The target is a transcriptional regulator of the ArsR family, possibly just one domain of it.

Target sequence: MDVFEAVAEPHRRALLDLLVERERAAGELVACLPDLSQPAVSRHLRILREVGLVEMRPDGQRRMYALRADGLVEIDEWISRYRRYWPTHLDAIERHLADTHGTEKGVQKP

Starting nanobody, numbered sequentially along the chain: DVQLQESGGGSVQAGGSLTLSCTASGLDIRYYIMGWYRQAPGKERELIATIFILGTIIYKDSVQGRFIITRDNTGDNTKSTVTLQMNRLKPEDTAVYYCNTVNLRTGAQTWGQGTRVTVSS

In silico complex, binder last:
Amino acid sequence: MDVFEAVAEPHRRALLDLLVERERAAGELVACLPDLSQPAVSRHLRILREVGLVEMRPDGQRRMYALRADGLVEIDEWISRYRRYWPTHLDAIERHLADTHGTEKGVQKP
Amino acid sequence: DVQLQESGGGSVQAGGSLTLSCTASGLDIRYYIMGWYRQAPGKERELIATIFILGTIIYKDSVQGRFIITRDNTGDNTKSTVTLQMNRLKPEDTAVYYCNTVNLRTGAQTWGQGTRVTVSS
Repeated sequence: MDVFEAVAEPHRRALLDLLVERERAAGELVACLPDLSQPAVSRHLRILREVGLVEMRPDGQRRMYALRADGLVEIDEWISRYRRYWPTHLDAIERHLADTHGTEKGVQKP
Repeated sequence: DVQLQESGGGSVQAGGSLTLSCTASGLDIRYYIMGWYRQAPGKERELIATIFILGTIIYKDSVQGRFIITRDNTGDNTKSTVTLQMNRLKPEDTAVYYCNTVNLRTGAQTWGQGTRVTVSS
């Protein structure tokens, strides 16, 4: 399983969301996903660890999980190659601010 | 000291749509998960949709593709409105719907008062 397949599953994305601010104990993560059993959460965490998105550190009897700093680089590099094909509302706003402030000419086409 | 204000709900025929709204205030939205539960008569309260602090969404399988949860945060991270758009409603969606928040620092939950949704054949 690669990083792209790992993040396609919504519970794994929710686990990553929970870890953005700080590391968390496995029990905290289980409590935040009440639709899953503890073994199901543990399986998702193992997958995330195996693909390099999270790290696990023992802390006494607890297992602490954190985002791995370089874990998402592959996805960021992949999506960056496509960003130039679809302008965003932000890009349009930045162009208009660079021209003149306070004039809204940027009609965003879908 | 979180306060929830729910609105929406009511009665609709099968196939119809309803929108529920929940505004949470008195919180730092960076640390709160928000979601919707429902409880049908004689059944356990069940989680149906959750939106996490960075916008990841999880739906219960029975509502996936019909219900849409969205979150709109206003101002300075002290107020958040979560909307549940319920489409193609079925009689089995009849329940009291509860807005829920979870404080990630303490684990404390706050519940709305509940909003009745009735779907008739």

Every structure and outcome here is a computed prediction, and no affinity has been measured.

## Round 1

T56Y replaces a small hydroxyl side chain in the binder's CDR2 with a large aromatic one. The starting design, our first baseline, has no reliable placement on the target, so Thr56 has no known partners. Is T56Y bad news for binding?

Prediction: Yes, modelled binding suffers. The variant's placement is also uncertain, so contacts cannot explain the loss.

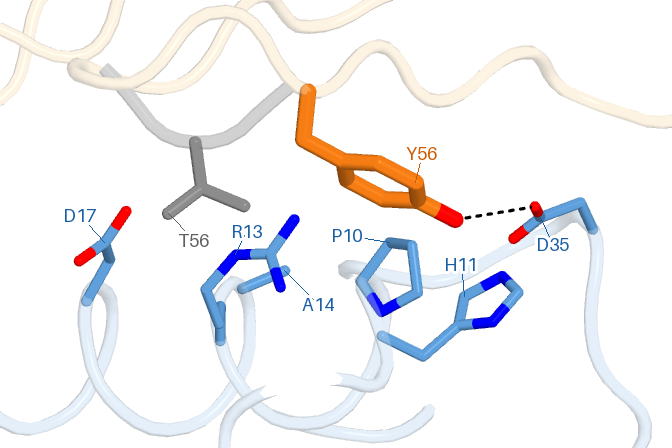
T56Y near target Pro10, Arg13, Ala14 and Asp17, with the old side chain gray, the new one orange and target residues blue. In every panel, a dashed line is a polar contact in that particular model; the discussion ignores those that don't recur across predictions.

## Round 2

I58M exchanges a branched CDR2 side chain, whose contacts are unknown, for a longer, more flexible one. How does the variant fare against the baseline?

Prediction: It fares worse. Methionine keeps the position hydrophobic, but no dependable complex emerges to show what else changes.

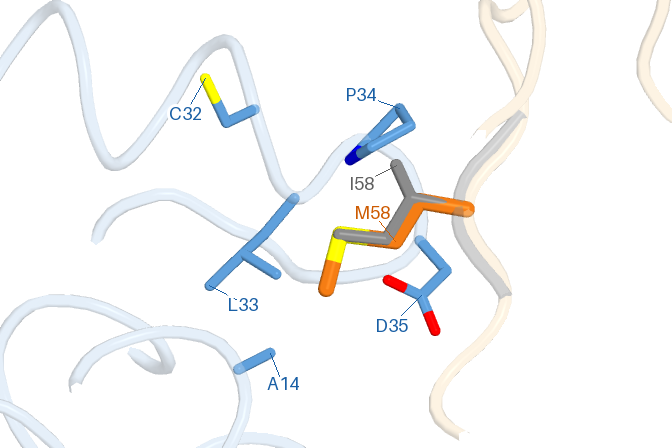
I58M near target Ala14, Cys32, Leu33, Pro34 and Asp35.

## Round 3

I57W puts a bulky indole in CDR2, where Ile57 has no established partner. Does it weaken binding?

Prediction: Yes, computed binding weakens. The docking remains unresolved, and so does the reason.

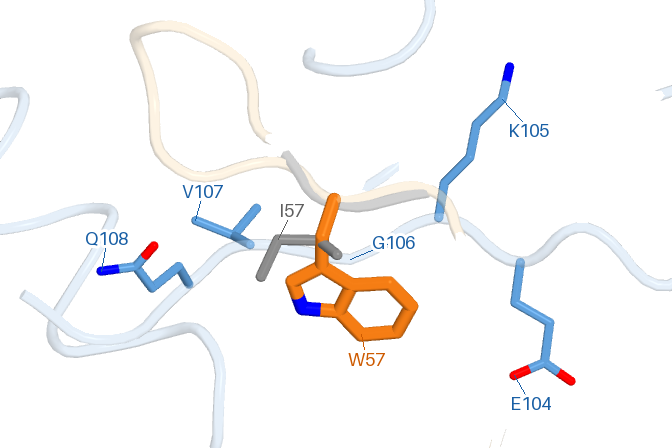
I57W near the target stretch from Glu104 to Gln108.

## Round 4

F52L trades an aromatic ring in CDR2 for a smaller aliphatic group. Phe52 has no trustworthy contacts in the baseline. Would switching to this variant improve the design?

Prediction: No, it is a setback. The ring may offer useful surface, but with neither complex reliably modelled, that is a guess.

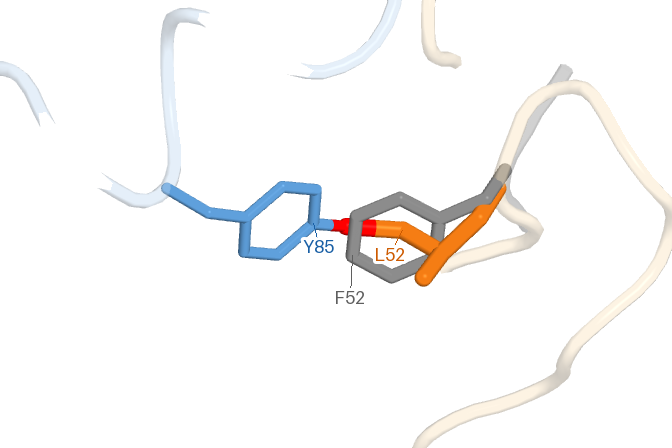
F52L near target Tyr85.

## Round 5

D28S removes a negative charge from CDR1, at a position with no known target contact. Does it help or hurt?

Prediction: It hurts. The binder still finds no definite site, and the loss goes unexplained.

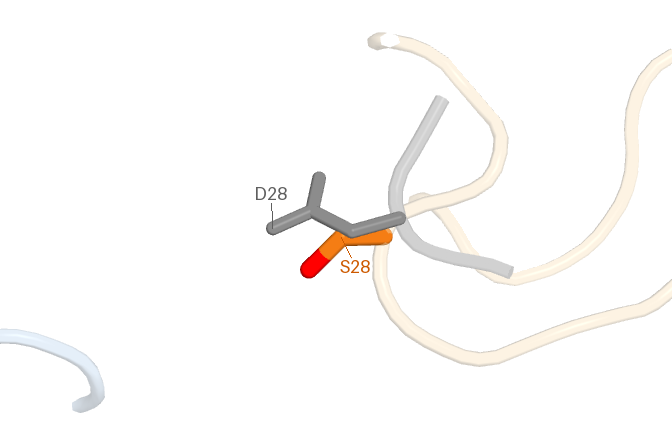
D28S, with no target residue close enough to draw.

## Round 6

L104I, in CDR3, keeps the side chain's size but moves its branch closer to the backbone. The partners of Leu104 are unknown. Is this bad news for binding?

Prediction: No, it is good news: modelled binding rises, and L104I joins the baseline. The complex now has a credible arrangement, with Ile104 resting against target Leu18 and Arg24 and its backbone hydrogen-bonding to Arg24. Branching near the backbone may steady the loop in a shape suited to that bond.

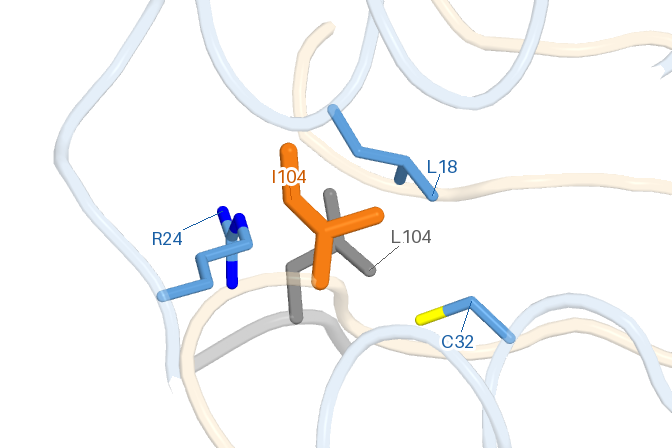
L104I near target Leu18, Arg24 and Cys32.

## Round 7

I58L makes the reverse exchange in CDR2, where Ile58 lies against target Pro10 and His11. How does this variant compare with the baseline?

Prediction: It fares worse, and its placement becomes uncertain. Leucine and methionine are both hydrophobic and both fall short here, which suggests that the particular shape of isoleucine matters.

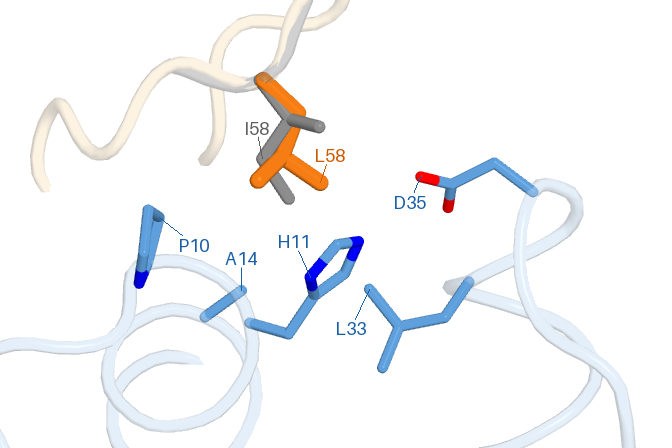
I58L near target Pro10, His11, Ala14, Leu33 and Asp35.

## Round 8

T56R introduces a long, positive side chain. Binder Thr56 nestles against target Pro10, Arg13 and Ala14 and hydrogen-bonds to Asp17. Does the mutation weaken binding?

Prediction: Yes, computed binding falls sharply, and the complex is no longer well defined. Arginine could in principle pair with Asp17, but it may be crowded against the helix and repelled by Arg13. Crowding would also fit the earlier loss with tyrosine.

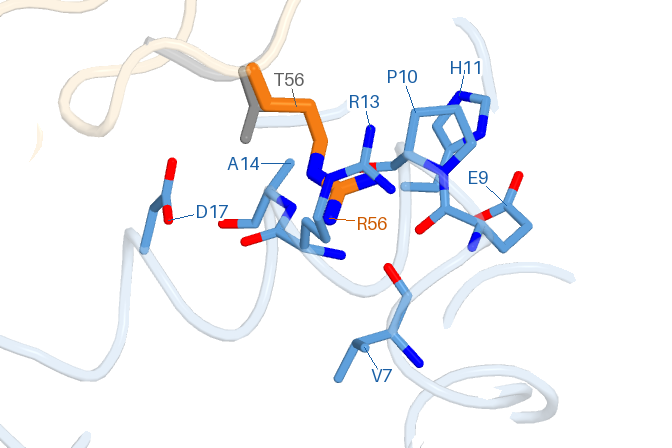
T56R near target Pro10, Arg13, Ala14 and Asp17.

## Round 9

I58H places a polar ring where binder Ile58 meets target Pro10 and His11. Would adopting it improve the design?

Prediction: No, it is a large setback, leaving no dependable docking. Histidine probably supplies neither the shape nor the nonpolar surface of isoleucine.

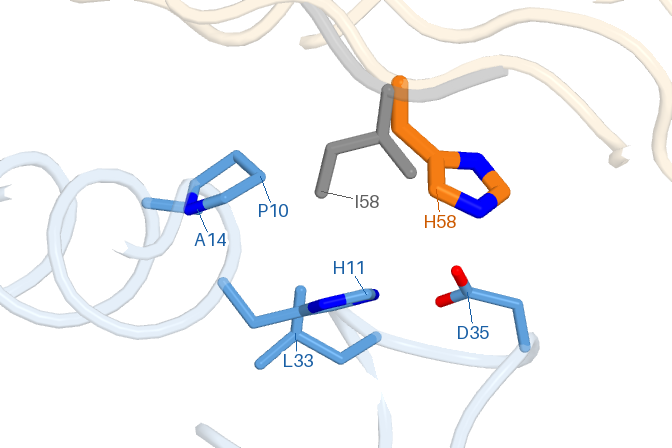
I58H near target Pro10, His11, Ala14, Leu33 and Asp35.

## Round 10

L54K adds a positive charge in CDR2, where Leu54 leans on target Asp17 and Val20. Does it help or hurt?

Prediction: It hurts badly, and the binder loses its clear placement. A nearby aspartate does not guarantee a useful salt bridge. Leucine's hydrophobic cover of Val20 is probably worth more than a charge on a flexible chain.

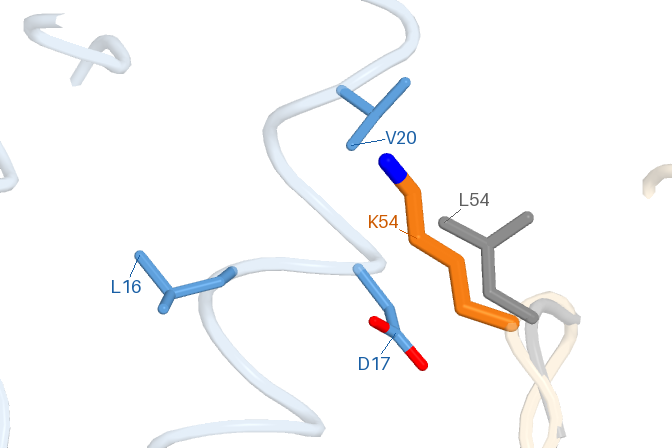
L54K near target Leu16, Asp17 and Val20.

## Round 11

I104W greatly enlarges the CDR3 residue that touches target Leu18 and Arg24 and bonds to Arg24 through its backbone. Is that bad news for binding?

Prediction: Yes, modelled binding suffers greatly, and no reliable complex remains. The indole may be too large to fit while the backbone stays within reach of Arg24.

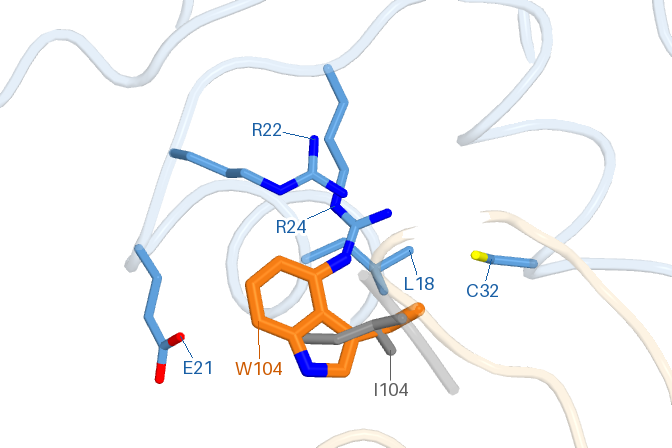
I104W near target Leu18, Glu21, Arg22, Arg24 and Cys32.

## Round 12

V102L lengthens a CDR3 side chain by one carbon. Val102 only grazes target Cys32. How does the variant fare against the baseline?

Prediction: It fares better, and V102L is carried forward. Leu102 sits properly against Cys32, so the extra reach likely closes a small hydrophobic gap.

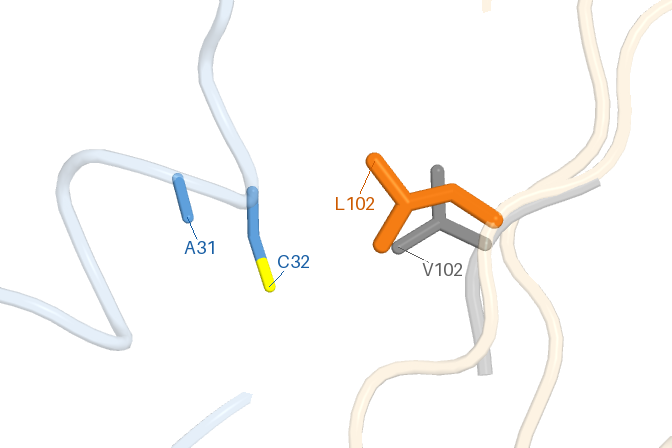
V102L near target Ala31 and Cys32.

## Round 13

F52Y adds a hydroxyl to the binder ring that contacts target Ala14, Leu18 and Leu33. Does it weaken binding?

Prediction: No, computed binding strengthens greatly, and F52Y enters the baseline. Tyr52 still covers Ala14 and Leu18, touches Asp17 instead of Leu33, and hydrogen-bonds to the backbone of Cys32. The gain likely comes from anchoring the ring with a directional bond while retaining hydrophobic contact. Leucine, tried earlier, offers neither ring nor hydroxyl.

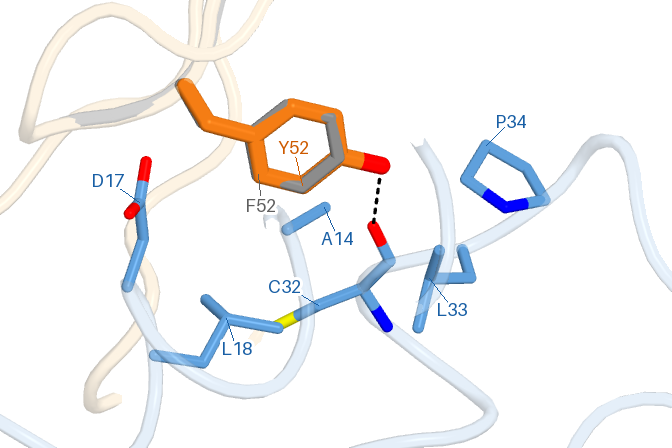
F52Y near target Ala14, Asp17, Leu18, Cys32 and Leu33.

## Round 14

L54N substitutes a polar amide of similar size. Binder Leu54 contacts target Asp17 and Val20, and in this baseline its backbone also hydrogen-bonds to Asp17. Would the switch improve the design?

Prediction: No, it is a major setback, and the docking becomes doubtful. Neutral asparagine loses heavily just as charged lysine does, which points to the missing hydrophobic surface as the common cause.

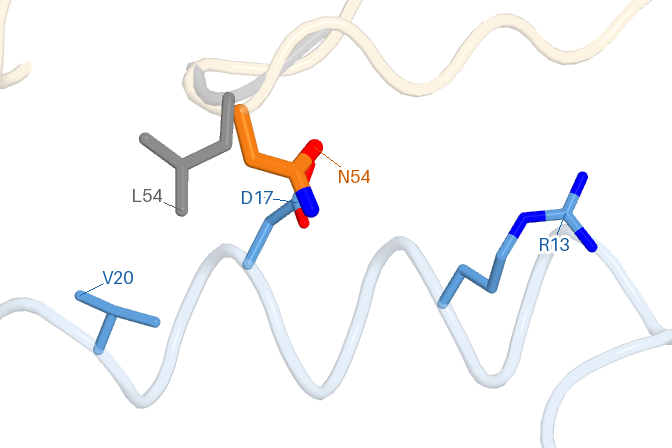
L54N near target Arg13, Asp17 and Val20.

## Round 15

I53T makes a CDR2 residue smaller and more polar while keeping its branch. Ile53 presses against target Asp17. Does the mutation help or hurt?

Prediction: It helps, and I53T is kept. Thr53 only brushes Asp17, so no new bond explains the gain. Withdrawing a greasy group from beside the carboxylate may leave it freer to interact with water or neighboring binder residues.

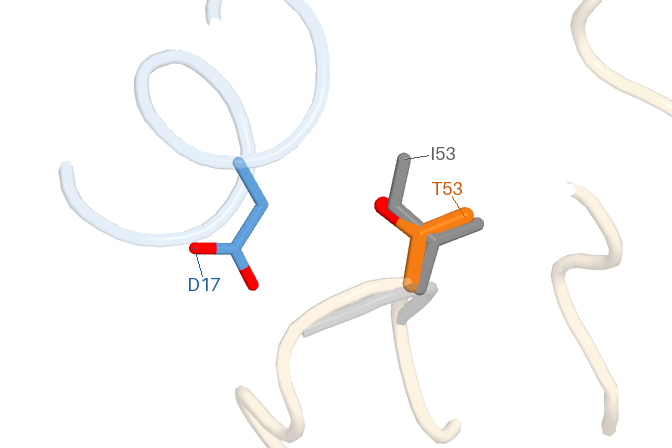
I53T near target Asp17.

## Round 16

I104E brings a negative charge to CDR3. Ile104 lies against target Leu18 and Arg24, with its backbone hydrogen bond to Arg24. Is the mutation bad news for binding?

Prediction: Yes, modelled binding suffers, even though Glu104 keeps those contacts and adds a salt bridge to Arg24. Elsewhere, binder Arg105 comes close to the like-charged target Arg22, and binder Tyr31 loses touch with target Glu21. These shifts, together with the cost of putting a charge beside Leu18, may outweigh the bridge.

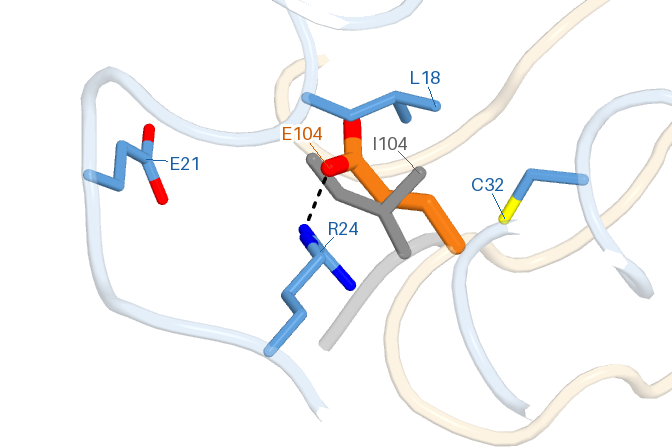
I104E near target Leu18, Glu21, Arg24 and Cys32.

## Round 17

I58H returns, now on a baseline carrying L104I+V102L+F52Y+I53T. Binder Ile58 still rests on target Pro10 and His11. How does the variant fare this time?

Prediction: It fares far worse, again without a convincing placement. Gains elsewhere do not appear to compensate for a poor match at this position.

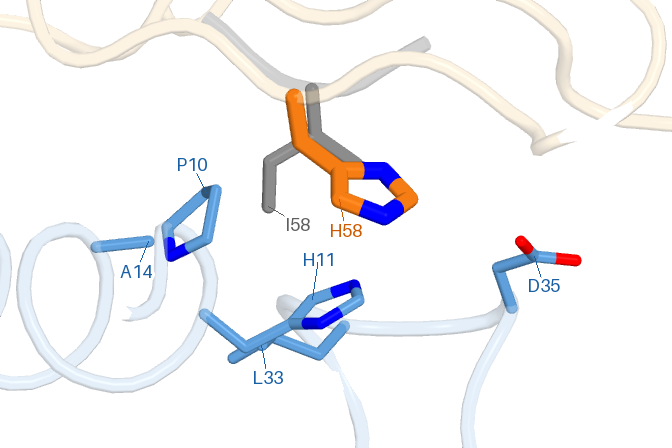
I58H near target Pro10, His11, Ala14, Leu33 and Asp35.

## What the predictions favor

The best design is F52Y+I53T+V102L+L104I. It is predicted to bind far better than the starting nanobody, and its interface is modelled with confidence.

Final sequence: DVQLQESGGGSVQAGGSLTLSCTASGLDIRYYIMGWYRQAPGKERELIATIYTLGTIIYKDSVQGRFIITRDNTGDNTKSTVTLQMNRLKPEDTAVYYCNTLNIRTGAQTWGQGTRVTVSS

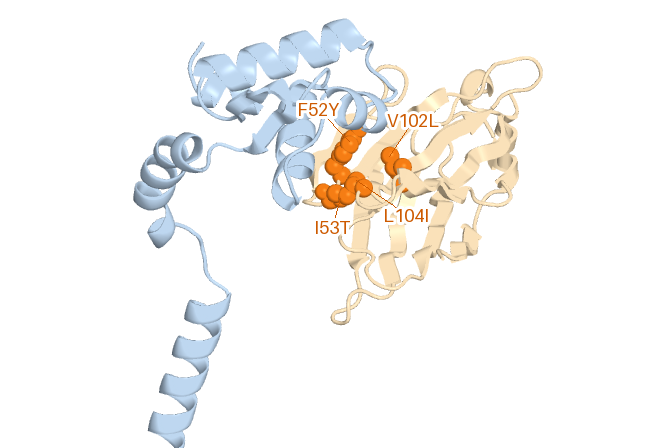
The whole final complex, with the target pale blue, the binder pale orange and side chains that differ from the start as orange spheres.

The predictions favor a closely fitted, largely hydrophobic surface with a few well-placed polar bonds. In CDR2, binder position 52 does best with tyrosine, covering target Ala14 and Leu18 and bonding to the Cys32 backbone. Position 54 favors leucine against target Asp17 and Val20. Position 56 suits a small threonine, which fits by target Arg13 and Ala14 and hydrogen-bonds to Asp17 through both side chain and backbone. Position 58 prefers isoleucine on target Pro10 and His11, and position 53 does better with threonine than isoleucine.

In CDR3, the models favor leucine at 102 to reach target Cys32, and isoleucine at 104 against target Leu18 and Arg24, with the backbone bond to Arg24 intact. Other binder residues complete the interface but remain untested: Tyr31 touches target Glu21, Arg105 forms a salt bridge with it, Ile33 meets Leu18 and Cys32, and framework Leu47 lies on Pro34 and Asp35.

The predictions argue against bulky side chains at binder positions 56 and 104, polar replacements at 54 and 58, and charges added merely because an opposite charge is nearby. Even leucine and isoleucine are not interchangeable at 58 and 104, so shape deserves as much attention as hydrophobicity.